# Fitting an antibody to the helices of ParE

How do you hold a protein surface where the chemistry changes every few residues? On this helical site, alanines and a glycine leave shallow hollows, leucines and valines offer greasy patches, and charged side chains lie close by. A binder has to cover the nonpolar parts without stranding a charge away from water.

The target is ParE, a plasmid stabilization system protein from the Telluria group: MRLLISRRAACDLDEIAGYIARHNLQRAASFVVELRQQCQALTRMPLAFRARSDVFPGLRICSYQRYLILYRAEGGAVHVLRIAHSARDLRALLQ

The starting binder is an antibody Fv: VH: EVQLVESGGGLVKPGGSLKLSCTASGFNFRSYLLSWVRQTPEKRLEWVAFITNPGGYKYYPDTVKGRFTISRDNAENTLYLQMSSLKSEDTAIYYCARHSYFLFAYWGLGTTLTVSS VL: DIQMTQSPSSLSASLGGRVTITCKASQDIKKLVAWYQHKPGKGPRLLIHYTSYLRPGIPSRFSGSGSGRDYSFSISNLEPEDVATYYCLQVFKNISFGAGTKLELK

Predicted structure:
């Protein structure tokens, strides 16, 4: 399957990197790559993670450390919609 | 299209000061991490300064810490580099860069600083 | 701090040919390598990130590979527009570039 990271999810990654870089520049760089690797891993088992169609049609959620990867698997691709800290309100993120 | 245009380079004596500017267009400026990166006369590339979106945190390598200050004016879509206590080793072409995935994804054309007595 | 040893420092090749540039890190950098193209009078251009991922819009004749400390960048089917200096970048630790490789056509 293909991996498609939305423009908003790409901005989410940079915001997360900026937050971490306040205290640890090296960790900011490595963590962005870790999150991207996790996004890529979704293409191998796109239906393996928790479904939350109650929040958004076709939504699935993959946890990585304290962050959530919000995605859909459709059309031969994994579509990463958002990446956010686990404390965030999922419905607000997807509006 | 994303555009970054640096200006303010020139000839400065050692110990002097200079402020570089980078005017940006084609994207939501305040939403992105920004950096200054320089190319030395030896053709080496060196990261110089980093500023968070929307600008609450700044980071520098030890080589310029205490002498250089990065700042941004999000209302004017402009990034700055204030340089002081300049040394001959600071002679370089200075590039403005917009990050993506924490990498220097978009670059300007550069502005040249020469530090010479 | 992590040192990136880039080789060769310069090379010359024929149109339609293939070239390979290498970067060796002083320690394992977990594939956190990017490759840049730099032409005189222009800003550097990001080609490849995370060792082998082509940036959207970059031709597939550019490629990258490697792991651990050893990384490679290749251009196949060389075109006149490929005349440039190429740099590797590591972002695993202290953000450092390789010294660059100047590519010329014969």
């Amino acid at each position: 399957m293909r991996l498609l990271i939305s423009r908003r999810a790409a901005c989410d990654l940079d915001e997360i990197a900026g937050y971490i870089a306040r205290h640890n520049l090296q960790r900011a760089a490595s963590f962005v790559v870790e999150l991207r690797q996790q996004c890529q891993a979704l293409t191998r088992m796109p239906l393996a993670f928790r479904a939350r169609s109650d929040v958004f049609p076709g939504l699935r959620i993959c946890s990585y450390q304290r962050y959530l990867i919000l995605y859909r698997a459709e059309g031969g691709a994994v579509h990463v919609l958002r990446i956010a800290h686990s404390a965030r309100d999922l419905r607000a993120l997807l509006q | 299209e994303v555009q970054l245009v640096e200006s303010g380079g020139g000839l400065v004596k050692p110990g002097g000061s200079l402020k570089l500017s980078c005017t940006a267009s084609g994207f939501n400026f305040r939403s992105y991490l920004l950096s200054w990166v320089r190319q030395t006369p030896e053709k080496r590339l060196e990261w110089v300064a980093f500023i968070t979106n929307p600008g609450g945190y700044k980071y520098y390598p030890d080589t310029v810490k205490g002498r250089f200050t990065i700042s941004r004016d999000n209302a004017e879509n402009t990034l700055y580099l204030q340089m002081s206590s300049l040394k001959s080793e600071d002679t370089a072409i200075y590039y403005c860069a917009r990050h993506s995935y924490f990498l220097f994804a978009y670059w300007g054309l550069g502005t040249t600083l020469t530090v010479s007595s | 701090d992590i040192q990136m040893t880039q080789s060769p420092s310069s090379l010359s090749a024929s149109l339609g040919g293939r070239v390979t540039i290498t970067c060796k890190a002083s320690q394992d950098i977990k594939k956190l390598v990017a490759w840049y193209q730099h032409k005189p009078g222009k800003g550097p251009r990001l080609l490849i990130h995370y060792t082998s991922y082509l940036r959207p819009g970059i031709p597939s004749r550019f490629s990258g590979s490697g792991s651990g400390r050893d990384y490679s960048f290749s251009i196949s089917n060389l075109e006149p527009e490929d005349v440039a200096t190429y740099y590797c970048l590591q972002v695993f630790k202290n953000i450092s570039f390789g010294a660059g490789t100047k590519l010329e056509l014969k």

Nothing here has been tested at the bench: all structures and effects on binding are computed. Numbering runs sequentially along each chain rather than following an antibody scheme. Each round modifies the best design so far and is judged against it.

## Round 1: heavy-chain Y101N

Is heavy-chain Y101N, in CDR-H3, positive, negative or null for affinity?

Prediction: Strongly negative, most likely.

The tyrosine packs against the target's A10 and L13, while its backbone hydrogen-bonds to D14. With asparagine, the complex cannot be placed reliably. A short, polar amide is probably a poor substitute for a broad ring on that nonpolar patch. The starting design stays.

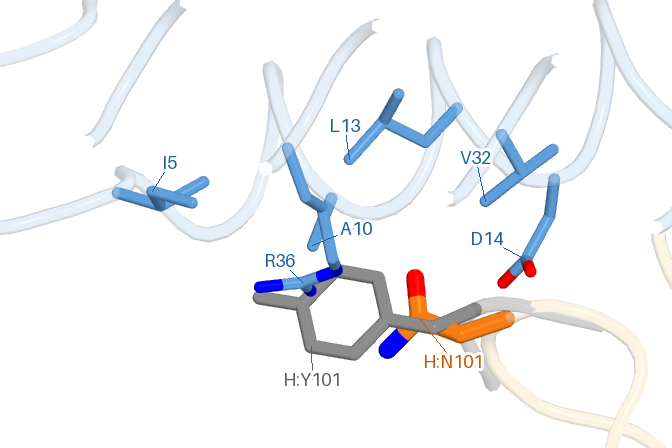
Heavy-chain Y101N near the target's A10, L13 and D14, with the old side chain in gray, the new one in orange and target residues in blue. Here and below, any dashes link polar atoms that lie close in one sampled model; the description keeps to bonds found in a majority of the models.

## Round 2: heavy-chain L33R

Does heavy-chain L33R, in CDR-H1, improve binding over the best design so far?

Prediction: No, binding declines sharply.

The leucine rests on the target's D14 and G18. Arginine might seem a natural partner for the aspartate, but no convincing complex emerges. Its long, charged side chain may not fit so close to the helix. Leucine is kept.

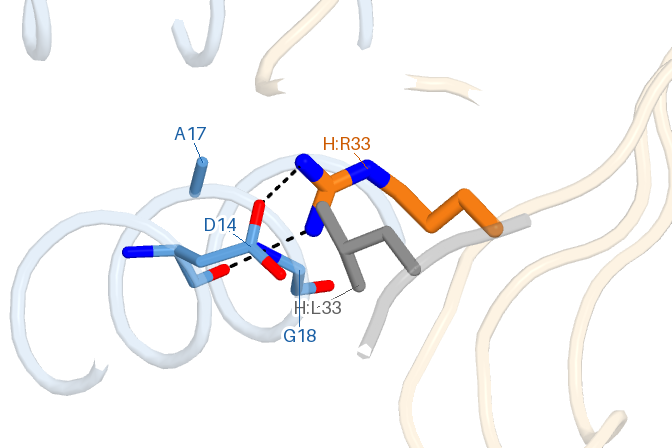
Heavy-chain L33R beside the target's D14, A17 and G18.

## Round 3: heavy-chain T52V + light-chain Y53R + light-chain V91A

Would heavy-chain T52V + light-chain Y53R + light-chain V91A tighten or loosen the grip?

Prediction: Loosen it, by a lot.

Heavy-chain T52 (CDR-H2) sits on the target's G18, light-chain Y53 (CDR-L2) on R36, and light-chain V91 (CDR-L3) on A29. The variant has no dependable binding geometry. Losing a hydroxyl, facing arginine with arginine or shrinking a nonpolar contact could each hurt, and this round cannot separate them. All are discarded.

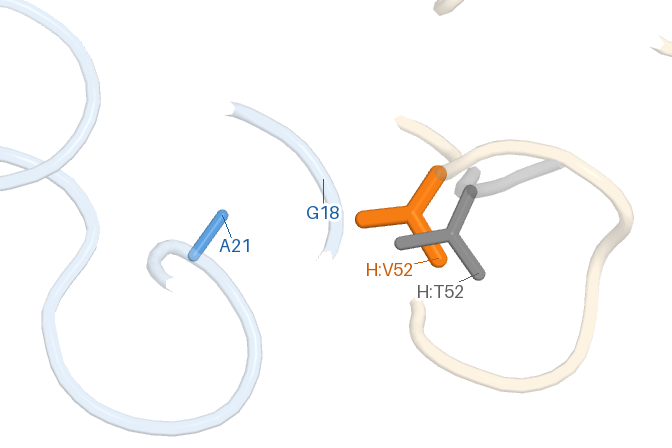
Heavy-chain T52V with the target's G18 and A21.

## Round 4: heavy-chain L33V + heavy-chain Y59R + light-chain Y53M

How would heavy-chain L33V + heavy-chain Y59R + light-chain Y53M change engagement with the target?

Prediction: Engagement stays about the same.

Heavy-chain Y59, in CDR-H2, has no lasting contact, whereas arginine there hydrogen-bonds to the backbone of the target's A21. Heavy-chain N53 also picks up E15. However, the valine only grazes D14 and G18, and the methionine only grazes R36. Heavy-chain Y101 leaves A10, light-chain H49 leaves R36, and light-chain Y50 loses its hydrogen bond to Q37. Gains and losses may cancel, and the starting design remains.

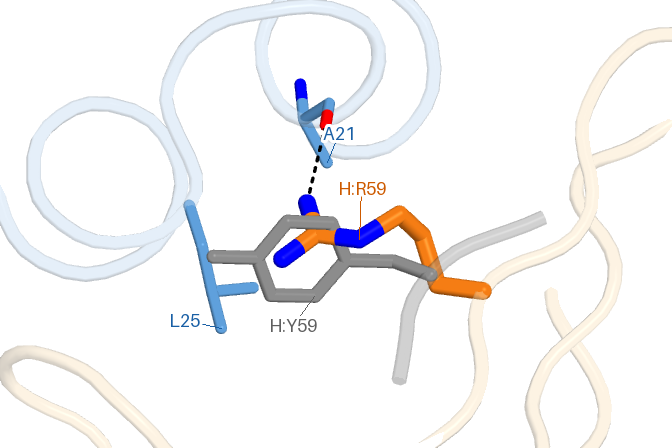
Heavy-chain Y59R next to the target's A21 and L25.

## Round 5: light-chain Y53F

Does light-chain Y53F push affinity up or down?

Prediction: Neither direction, it seems.

Without its hydroxyl, the ring no longer settles on the target's R36. Heavy-chain Y101 also slips off A10, and heavy-chain F102 loses its backbone hydrogen bond to D14. These contacts appear individually dispensable, but nothing is gained, so tyrosine stays.

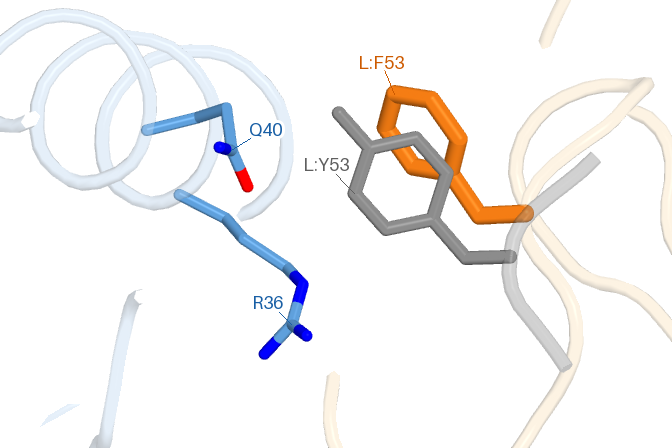
Light-chain Y53F near the target's R36 and Q40.

## Round 6: heavy-chain Y101S

Would you rate heavy-chain Y101S as positive, negative or null for affinity?

Prediction: Very negative, most likely.

Serine keeps a hydroxyl but removes the ring that covers the target's A10 and L13, and the binder's placement becomes uncertain. Like asparagine, it could still make a backbone hydrogen bond to D14, which suggests that the large side chain is what matters. It is not adopted.

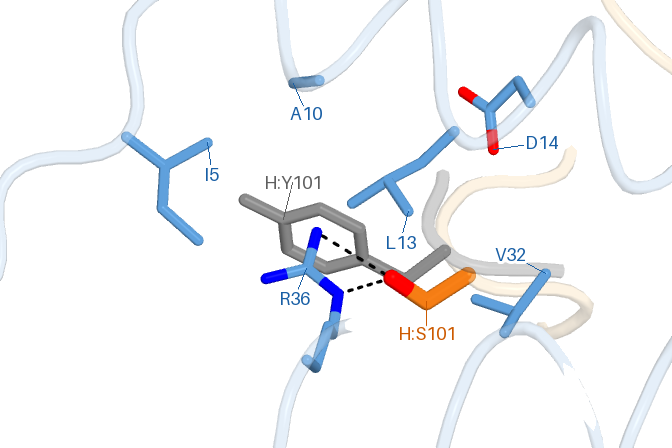
Heavy-chain Y101S among the target's A10, L13, D14, V32 and R36.

## Round 7: light-chain Y50N

Compared with the best design so far, does light-chain Y50N bind better?

Prediction: No, binding declines.

This CDR-L2 tyrosine lies against the target's V33 and Q37 and hydrogen-bonds to Q37. Asparagine yields no trustworthy model of the complex. It can form hydrogen bonds, but probably lacks the reach and nonpolar surface to serve both neighbors. Tyrosine is retained.

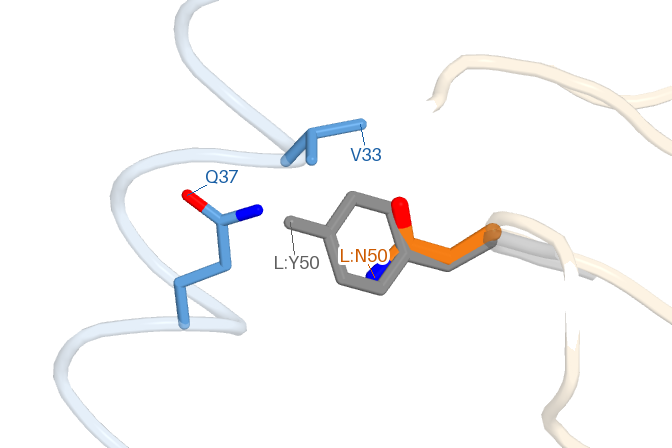
Light-chain Y50N facing the target's V33 and Q37.

## Round 8: heavy-chain F102Y

Would heavy-chain F102Y, in CDR-H3, tighten or loosen the grip?

Prediction: Loosen it severely.

The phenylalanine nestles among the target's A17, L25, A28 and A29, with its backbone bonded to D14. Adding just a hydroxyl leaves the complex without a credible arrangement. This nonpolar hollow likely offers neither room nor a partner for that group. The starting design still leads.

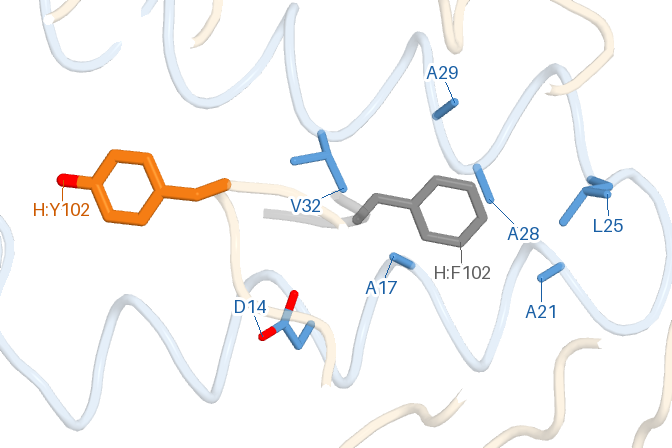
Heavy-chain F102Y overlaid on the earlier design's pose, among the target's A17, L25, A28 and A29.

## Round 9: heavy-chain Y57T

How would heavy-chain Y57T, in CDR-H2, change engagement?

Prediction: It strengthens engagement.

Tyrosine and threonine both pack on the target's R22, so the contacts do not explain the gain. A compact, polar side chain may simply sit more easily beside the flexible arginine. This variant becomes the best design so far.

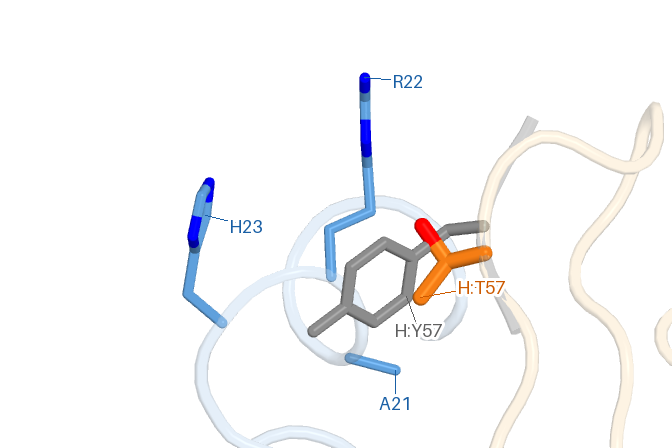
Heavy-chain Y57T alongside the target's A21, R22 and H23.

## Round 10: heavy-chain Y32M + N53Q + S100E

Does heavy-chain Y32M + N53Q + S100E push affinity up or down?

Prediction: Up.

In CDR-H2, asparagine 53 rests on the target's E15. The longer glutamine instead hydrogen-bonds to the backbone of D14, while its own backbone bonds to R22. In CDR-H1, methionine 32 only brushes C11, where tyrosine packed. In CDR-H3, glutamate 100 skims D14, as serine did.

Elsewhere, light-chain Y53 gains contact with R36, heavy-chain Y101 loses V32 and a hydrogen bond to R36, and heavy-chain F102 loses A28. The glutamine's bonds are a plausible source of the gain, but no variant tests it alone. All three mutations are carried forward.

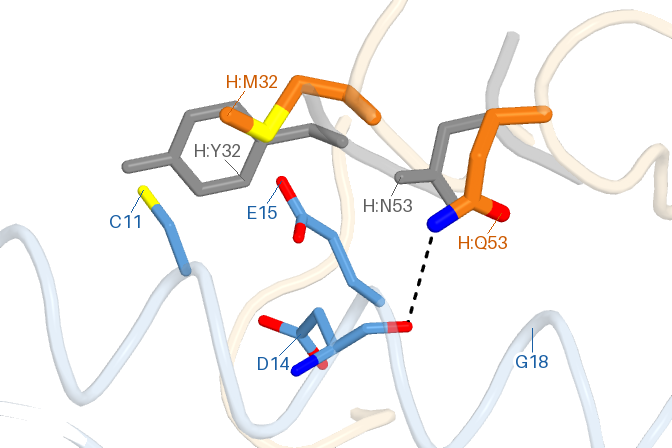
Heavy-chain N53Q and Y32M with the target's C11, D14, E15 and G18.

## Round 11: heavy-chain T52L

Is heavy-chain T52L positive, negative or null for affinity?

Prediction: Negative, most likely.

The threonine now lies only lightly on the target's G18 and A21. Leucine presses on both and reaches R22, while heavy-chain F102 gains A17 and A28 and light-chain F92 gains Q26. But heavy-chain T57 loses R22, heavy-chain Y59 loses A21, and light-chain Y53 loses R36. The added bulk may displace its neighbors in the loop, so fuller packing at one position need not help. Threonine stays.

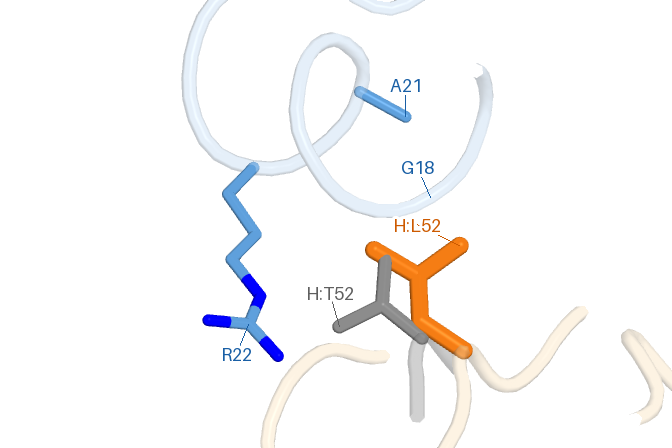
Heavy-chain T52L against the target's G18, A21 and R22.

## Round 12: heavy-chain F50A

Does heavy-chain F50A, in CDR-H2, improve on the best design so far?

Prediction: No, binding falls steeply.

The phenylalanine covers the target's L25. With alanine, no well-defined complex is found. Removing the ring probably opens a gap beside that leucine and may also deprive the nearby loops of support. The mutation is dropped.

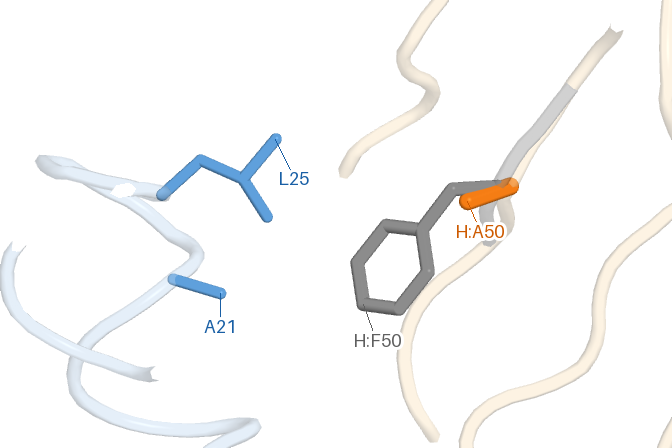
Heavy-chain F50A overlaid on the earlier design's pose, near the target's A21 and L25.

## Round 13: light-chain F92Y

Would light-chain F92Y, in CDR-L3, tighten or loosen the grip?

Prediction: Neither, likely.

Either ring makes only glancing contact with the target's Q26, although light-chain Y53 loses R36 in the variant. The extra hydroxyl can presumably stay in water here, unlike in the hollow around heavy-chain F102. Phenylalanine remains.

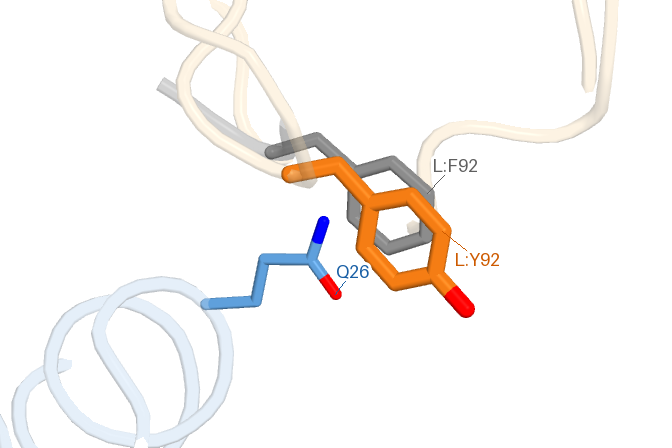
Light-chain F92Y beside the target's Q26.

## Round 14: heavy-chain T52I + heavy-chain T57Y + light-chain F92Y

How would heavy-chain T52I + heavy-chain T57Y + light-chain F92Y change engagement?

Prediction: It weakens engagement greatly.

Isoleucine packs more fully than threonine on the target's G18 and A21, and heavy-chain Y59 again loses A21. The restored tyrosine 57 still meets R22, and light-chain Y92 still only skirts Q26. F92Y alone makes little difference, so suspicion falls on the heavy-chain pair, which adds bulk at 52 and reverses an earlier gain at 57. Their shares are unknown, and none of the three is kept.

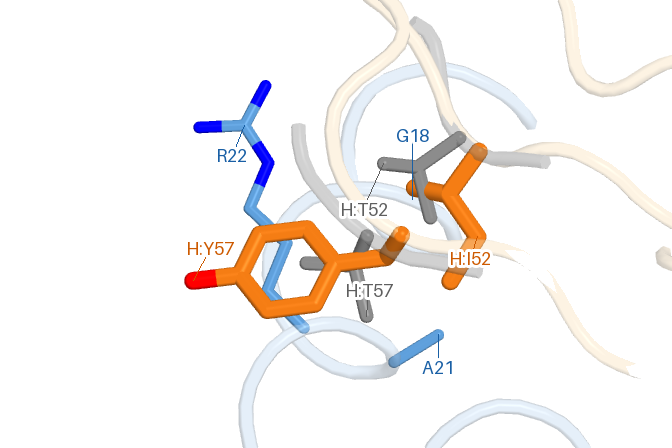
Heavy-chain T52I and T57Y with the target's G18, A21 and R22.

## Round 15: light-chain I95W

Does light-chain I95W, in CDR-L3, push affinity up or down?

Prediction: Up.

Isoleucine hardly reaches the target's L25, whereas tryptophan packs against it. Heavy-chain Y101 also regains V32, and heavy-chain F102 settles on A17 and A28. F102's backbone bond to D14 is lost, as is the contact between light-chain Y53 and R36. The broad indole probably fills spare room beside L25 and helps seat the neighboring rings. This is now the best design so far.

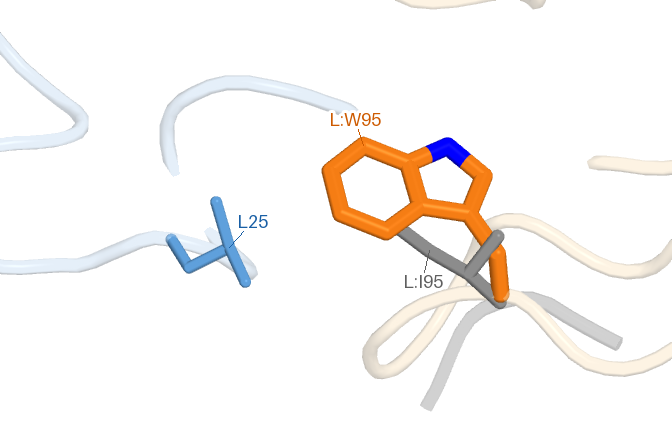
Light-chain I95W next to the target's L25.

## Round 16: heavy-chain L33P + heavy-chain T57D + light-chain F92I

Would you rate heavy-chain L33P + heavy-chain T57D + light-chain F92I as positive, negative or null for affinity?

Prediction: Heavily negative, most likely.

The original side chains pack on the target's G18, R22 and Q26, respectively, and the variant cannot be positioned with any certainty. Proline may distort the backbone, and isoleucine gives up a flat ring. Aspartate could in principle pair with R22, but its own effect is hidden among the others. The set is rejected.

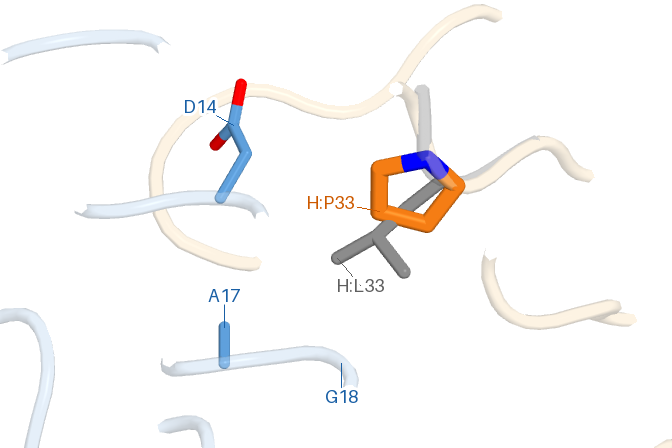
Heavy-chain L33P overlaid on the earlier design's pose, near the target's D14, A17 and G18.

## The resulting design

The best design overall comes from round 15 and carries heavy-chain Y32M + N53Q + Y57T + S100E and light-chain I95W. It is predicted to bind far better than the start, with moderate confidence in the modelled interface.

Its sequence is: VH: EVQLVESGGGLVKPGGSLKLSCTASGFNFRSMLLSWVRQTPEKRLEWVAFITQPGGTKYYPDTVKGRFTISRDNAENTLYLQMSSLKSEDTAIYYCARHEYFLFAYWGLGTTLTVSS VL: DIQMTQSPSSLSASLGGRVTITCKASQDIKKLVAWYQHKPGKGPRLLIHYTSYLRPGIPSRFSGSGSGRDYSFSISNLEPEDVATYYCLQVFKNWSFGAGTKLELK

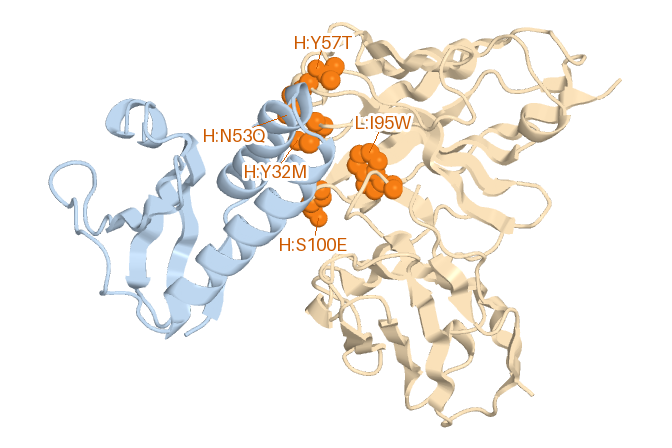
The whole final complex, with the target in pale blue, the binder in pale orange and side chains that differ from the start as orange spheres.

## What this target wants from a binder

The predictions favor large aromatic side chains on the nonpolar face of the helices. Heavy-chain F102 fills the hollow formed by the target's A17, L25, A28 and A29, while heavy-chain F50 and light-chain W95 cover L25. Heavy-chain Y101 spans L13, V32 and R36, with a backbone bond to D14. Light-chain Y50 combines packing on V33 with a hydrogen bond to Q37.

Around these rings, the models prefer modest side chains: leucine at heavy-chain 33 over the target's G18, threonine at heavy-chain 52, and threonine at heavy-chain 57 beside R22. Heavy-chain Q53 and Y59 add hydrogen bonds to the target's backbone, though neither is tested alone. Light-chain 53 and 92 each tolerate a swap between phenylalanine and tyrosine.

The predictions argue against shrinking the rings at heavy-chain 50 and 101 or light-chain 50, adding a hydroxyl at heavy-chain 102, placing arginine at heavy-chain 33, and crowding heavy-chain 52. Extra bulk is favored where there seems to be room for it, as beside the target's L25.